Client: The target is the bacterial flagellar assembly factor FliW: MRIYTRQFGELTVSEDKVIYFEEGIIGFPEYKRFVLLETDVDRPFLWLMSLDEPEFCLPLLPGDVVEGYREGISLYLKGRRDQAVYVVVTLGREPESVTVNLKGPILIDVKNGKGRQVIIDSDAFALSYPLLGDVDTDKEAR

The starting antibody Fv is: VH: QVQLVQSGAEVKKPGASVKVSCKAFGYTSTSFAIHWVRQAPGQGLEWVGWINLKIYWTWYAQKFQGRVTMTRDTSISTAYMELSRLRSDDTAVYYCARSPRSSGPSNPSWGQGTMVTVSS VL: DIQMTQSPSSVSASVGDRVTIACQASQYIFNYLNWYQQRPGKAPQLLIYKASNLESGVPSRFSGSGSGTDFTLTINSLQPEDFATYYCQQGDGYTYTFGGGTKLEIK

The predicted pose of the binder on its target:
């Protein structure tokens, strides 16, 4: 199918690239059809774009950018090792303001074209986890 | 006590490429950016770009877009800057530096500089 | 791209003098401006971050002020070791731009 988008211009999306979210995205249950876009200009970020509303587009990073994250949420994976884990990114005014949502990961079964967003019921995982933090100043200076 | 140690001086002909390395010592985190800044002889500072070592995120100054590539090897805590299609006005000292965008009181680290001379 | 205009390009002053260096951005950059000192033959060192915050280990005779488009570095009671070139640098957003530099020569 052909889709015009403000962010990516005109796209051609084949049906085998569509990822179905049976319950949608949290807050947007009506958006059920998505495509995962990867471009060189947007590296390292991937974009999860709604085919129901192409202006709804979430920047993602692989969950492994946070050490131990996949293991920390293993109960929510239900033993399915073939799921890709992504975290939603919030871009700031500057690179140091980038955060990732550890409470609401995106889980994608690429082989079956199915995705879901789950809520992690644990205070150990922040909604706005700093990706680039101030860790370098604290450990070396003190 | 972060230290940045750069590779040695290079002499190149016009049209060649140069790859400068910047190895970080004294910390275990790669969650910050390494900037590359150059200074031609007798001239001011010129920002080339930055690379975030953790997520391989790069941003280049418009002047260098298409000629510069920044890469990393996290296994040896090393950032690289490669500049292609060199010309004589690329002759400069190239510095790597840790980003000073800290909200805390820390002195950013600079490498010792790498002289790149482009001459025919 | 944001242009940074730095003035004067050079200044001569005596030990004990007060020196003021100006930097102007071509667009509004809030307080995302840093000041650097570069001594001859050395790498630059940060003096001031976010317009007015003194970096650790920098003498209190250095101060920064301004916001928006107009910024000032002030050196009170100039010392012999302050002979250097000074650069402003904007960091609003994802790119960085240096001013042209001010060479401080001590009489």

Consultant: Every structure and outcome here is a computational prediction, not a measurement.

Client: Numbering each chain sequentially, what does light-chain Asp92 to Trp do?

Consultant: The predicted effect is strongly negative. Asp92, in CDR-L3, forms a salt bridge with FliW Arg93. Bulky, neutral tryptophan cannot replace that charge pairing, which may be why no reliable binding arrangement emerges.

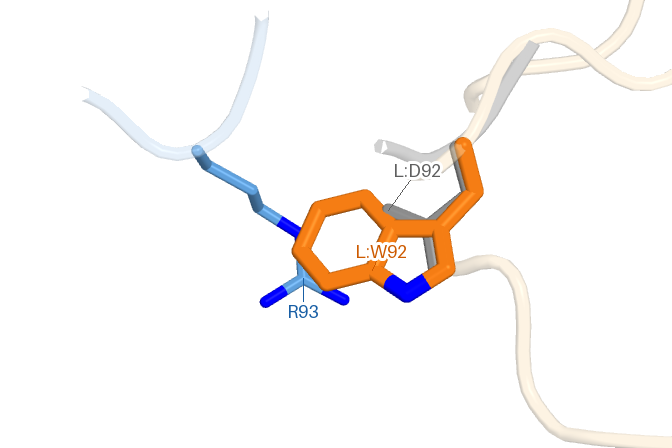
Light-chain Asp92 to Trp is overlaid beside FliW Arg93, with the old side chain gray, the new one orange and the target blue. Dashes in these pictures mark polar contacts in a single prediction; the text follows the consensus of the predictions, so the two can differ.

Client: And light-chain Asp92 to Tyr?

Consultant: It also comes out far behind in the prediction, with no dependable placement. Both aromatics remove the charge facing FliW Arg93, suggesting that a ring cannot stand in for this carboxylate.

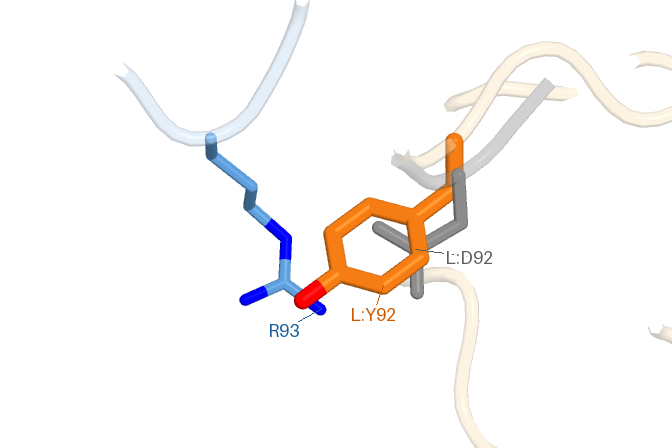
Light-chain Asp92 to Tyr is overlaid beside FliW Arg93.

Client: What about light-chain Tyr94 to Trp?

Consultant: The predicted effect is again strongly negative. Tyr94, in CDR-L3, hydrogen-bonds to the backbone of FliW Gly92 and rests against the target's Glu94 and Pro95. The variant cannot be placed with confidence, perhaps because tryptophan lacks the hydroxyl and has a different shape.

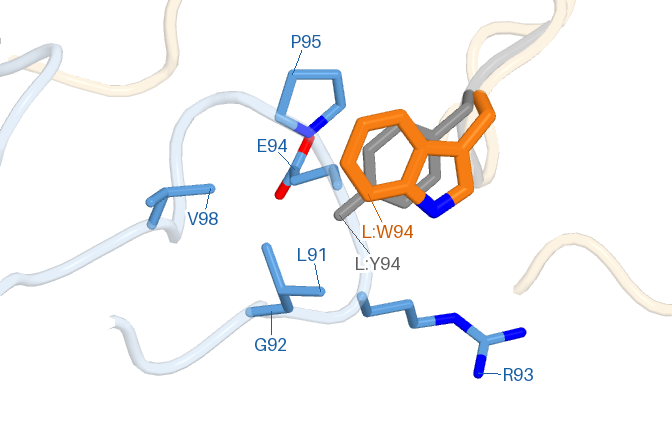
Light-chain Tyr94 to Trp is overlaid near FliW Gly92, Glu94 and Pro95.

Client: How does heavy-chain Phe32 to Tyr fare together with heavy-chain Ile55 to Leu?

Consultant: This variant comes out ahead in the prediction and replaces the start as the reference, on which substitutions are made and judged. Neither ring at position 32, in CDR-H1, touches FliW steadily here. In CDR-H2, Leu55 keeps isoleucine's contacts with FliW Val65 and Leu131 but trades Pro44 for Leu132. The antibody shifts, bringing heavy-chain Ser102 and light-chain Tyr32 against FliW Glu94. Leucine may fit the hydrophobic patch better, but neither substitution can be credited alone.

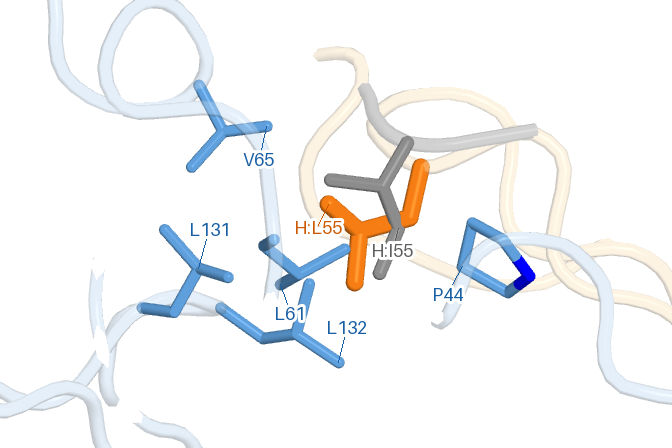
Heavy-chain Ile55 to Leu is shown with FliW Pro44, Val65, Leu131 and Leu132.

Client: What happens with light-chain Phe30 to Asp?

Consultant: The predicted effect is positive, making this the reference. Phe30, in CDR-L1, lies against FliW Arg93, whereas aspartate forms a salt bridge with it. Light-chain Gly93 gains a backbone-to-backbone hydrogen bond with the same arginine, though heavy-chain Ser102 loses its packing against FliW Glu94. A second negative charge beside the arginine probably explains the gain.

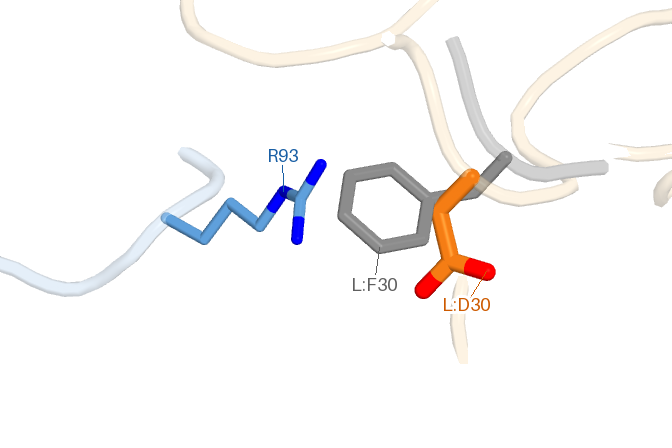
Light-chain Phe30 to Asp appears beside FliW Arg93.

Client: And heavy-chain Arg101 to Asp with light-chain Tyr32 to Gln?

Consultant: That pair falls far behind in the prediction. In the reference, Arg101 in CDR-H3 touches FliW Asp134, and the tyrosine lies against FliW Arg93 and Glu94. The variant has no trustworthy placement. Repulsion between aspartates, loss of the ring, or both could be responsible.

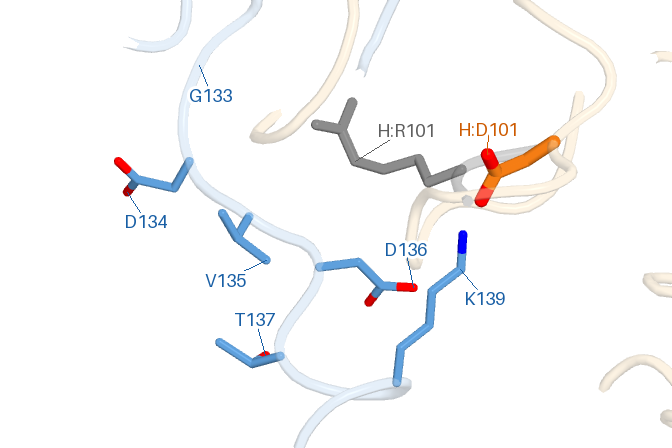
Heavy-chain Arg101 to Asp is shown near FliW Asp134, Val135 and Asp136.

Client: What does heavy-chain Asn52 to Tyr do?

Consultant: Its predicted effect is negative. Asn52, in CDR-H2, touches FliW Leu132. Tyrosine keeps that contact and also reaches FliW Leu131, hydrogen-bonding to its backbone. However, the antibody shifts: heavy-chain Lys54 gains FliW Val65 but loses its own bond to that backbone and its Leu132 contact, while heavy-chain Leu55 leaves Leu131. The large ring seems to gain contacts at its neighbours' expense.

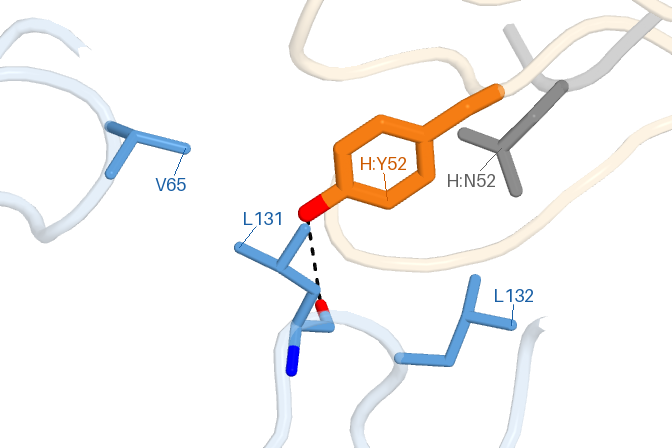
Heavy-chain Asn52 to Tyr appears with FliW Val65, Leu131 and Leu132.

Client: How about light-chain Gly93 to Ser?

Consultant: It comes out behind in the prediction. Serine preserves the backbone hydrogen bond with FliW Arg93, but light-chain Asp30 loses its salt bridge to that residue. Even a small side chain may disturb the arrangement around the arginine.

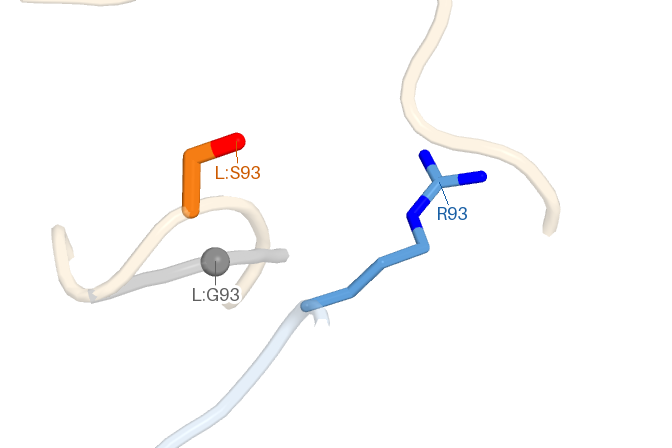
Light-chain Gly93 to Ser is drawn beside FliW Arg93.

Client: And heavy-chain Trp57 to Pro with heavy-chain Asn107 to Arg?

Consultant: The predicted effect is strongly negative. Trp57, in CDR-H2, covers FliW Pro44, Phe45, Leu91 and Pro95, while Asn107, in CDR-H3, has no steady partner in the reference. The variant's position on FliW is uncertain. Losing that broad hydrophobic contact is a plausible cause, though the added arginine may contribute.

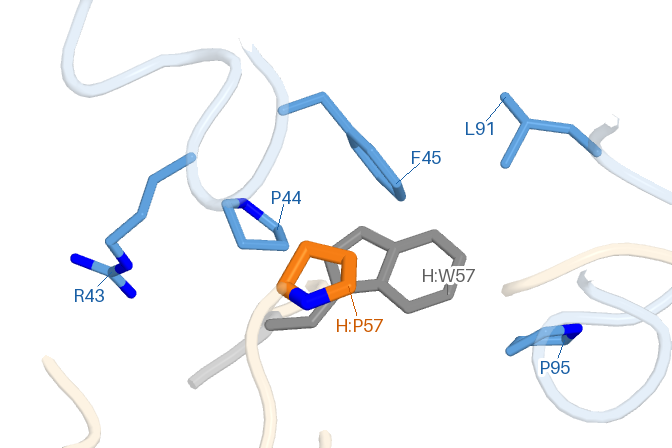
Heavy-chain Trp57 to Pro is overlaid near FliW Pro44, Phe45, Leu91 and Pro95.

Client: What about light-chain Tyr94 to Ser?

Consultant: This lands far behind in the prediction, without a reliable placement. Serine has a hydroxyl but is probably too short to reach the FliW Gly92 backbone or cover Glu94 and Pro95. Together with the tryptophan result, this suggests that tyrosine's particular geometry matters.

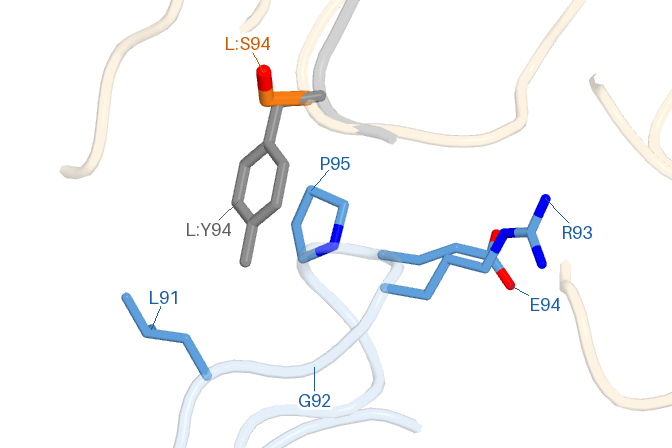
Light-chain Tyr94 to Ser is overlaid near FliW Gly92, Glu94 and Pro95.

Client: How does heavy-chain Arg101 to Lys fare with light-chain Gly93 to Pro?

Consultant: Their predicted effect is strongly negative. The reference's arginine touches FliW Asp134 and its glycine bonds to the FliW Arg93 backbone, but the variant gives no dependable complex. Lysine keeps the charge, whereas proline restricts the backbone and removes its amide hydrogen. That makes proline the likelier cause, although the pair cannot settle it.

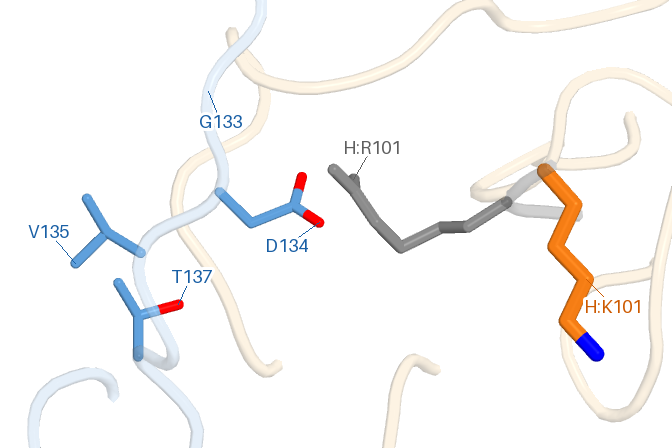
Heavy-chain Arg101 to Lys is shown near FliW Asp134 and Val135.

Client: And heavy-chain Asn52 to Ile?

Consultant: It comes out ahead in the prediction and becomes the reference. Both side chains touch FliW Leu132, and isoleucine presumably offers a better hydrophobic match without tyrosine's bulk. The gain comes despite heavy-chain Lys54 losing contact with FliW Leu132, and heavy-chain Arg101 with FliW Asp134.

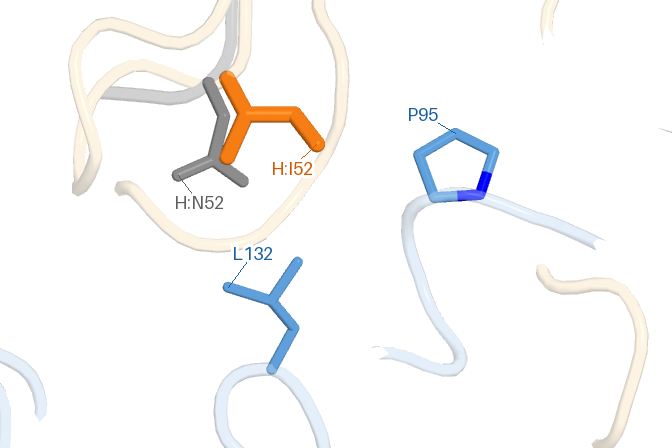
Heavy-chain Asn52 to Ile appears with FliW Pro95 and Leu132.

Client: What does heavy-chain Ser102 to Lys do?

Consultant: It comes out about level in the prediction, so the reference keeps serine. In CDR-H3, serine's hydrogen bond to FliW Glu94 becomes a salt bridge. As the antibody shifts, heavy-chain Ser31 and Tyr32 gain contacts around FliW Gly133 and Asp134, while heavy-chain Tyr32 and Arg101 leave FliW Val135. These changes may cancel out.

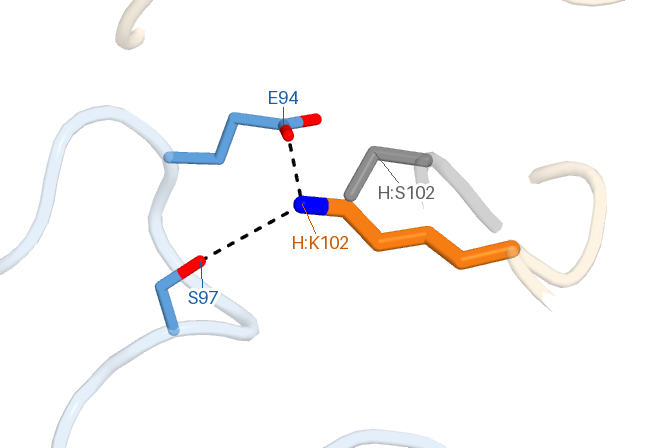
Heavy-chain Ser102 to Lys is drawn with FliW Glu94 and Ser97.

Client: How about heavy-chain Ser31 to Tyr with heavy-chain Trp50 to Leu?

Consultant: The prediction puts this far behind. Ser31, in CDR-H1, sits against FliW Leu132 and Val135, and Trp50, in CDR-H2, against FliW Pro95. No convincing complex emerges for the variant. Tyrosine may crowd one site, or leucine may underfill the other.

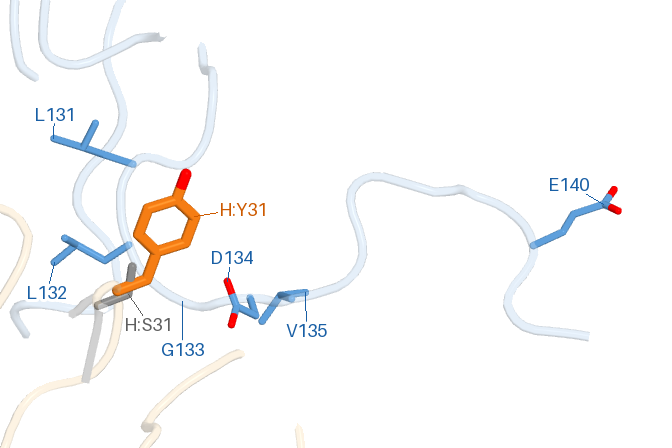
Heavy-chain Ser31 to Tyr is shown near FliW Leu132 and Val135.

Client: And heavy-chain Ile52 to Thr with heavy-chain Thr58 to Ile?

Consultant: Here the predicted effect is strongly negative. Thr52 still touches FliW Leu132, but Ile58 loses threonine's hydrogen bond to FliW Arg43 and finds no steady partner. The antibody shifts, rearranging the packing of heavy-chain Leu55 and Trp57 and adding a hydrogen bond from heavy-chain Ser99 to FliW Glu96. The lost bond and a less hydrophobic position 52 could both matter.

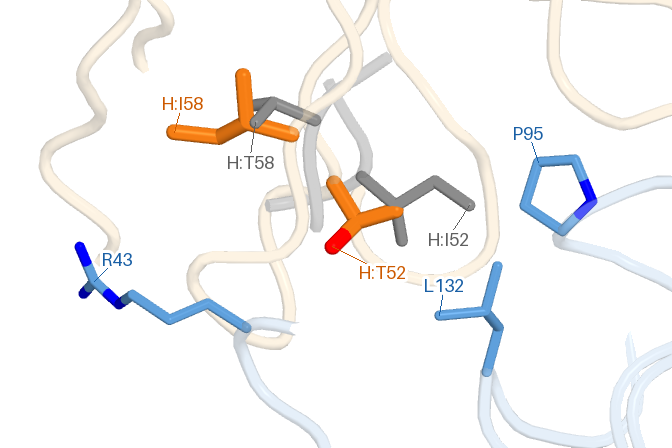
Heavy-chain Ile52 to Thr and Thr58 to Ile appear with FliW Arg43, Pro95 and Leu132.

Client: Which design is best overall?

Consultant: The one combining heavy-chain Phe32 to Tyr, Asn52 to Ile and Ile55 to Leu with light-chain Phe30 to Asp: VH: QVQLVQSGAEVKKPGASVKVSCKAFGYTSTSYAIHWVRQAPGQGLEWVGWIILKLYWTWYAQKFQGRVTMTRDTSISTAYMELSRLRSDDTAVYYCARSPRSSGPSNPSWGQGTMVTVSS VL: DIQMTQSPSSVSASVGDRVTIACQASQYIDNYLNWYQQRPGKAPQLLIYKASNLESGVPSRFSGSGSGTDFTLTINSLQPEDFATYYCQQGDGYTYTFGGGTKLEIK

It comes out far ahead of the start in the prediction. In its confidently modelled interface, heavy-chain Tyr32 and Asn107 now hydrogen-bond to FliW Asp136, which also forms a salt bridge with heavy-chain Arg98.

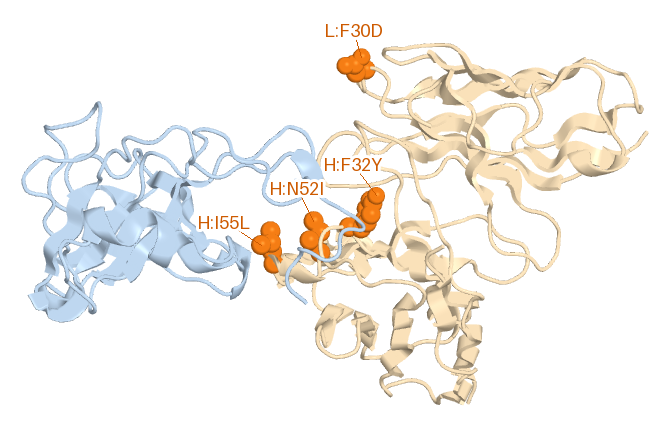
The whole complex shows FliW in pale blue and the antibody in pale orange, with side chains that differ from the start as orange spheres.

Client: So what does FliW want from a binder?

Consultant: On the light chain, the predictions favor aspartates at 30 and 92 around FliW Arg93, with glycine at 93 and tyrosine at 94. On the heavy chain, they favor a medium-sized hydrophobic residue at 52 against FliW Leu132. Heavy-chain Trp50, Leu55 and Trp57 cover nonpolar surface and Thr58 bonds to FliW Arg43, though the evidence for these comes from paired substitutions. The predictions argue against aromatics at light-chain 92, a large ring at heavy-chain 52, and replacing light-chain Gly93 or Tyr94.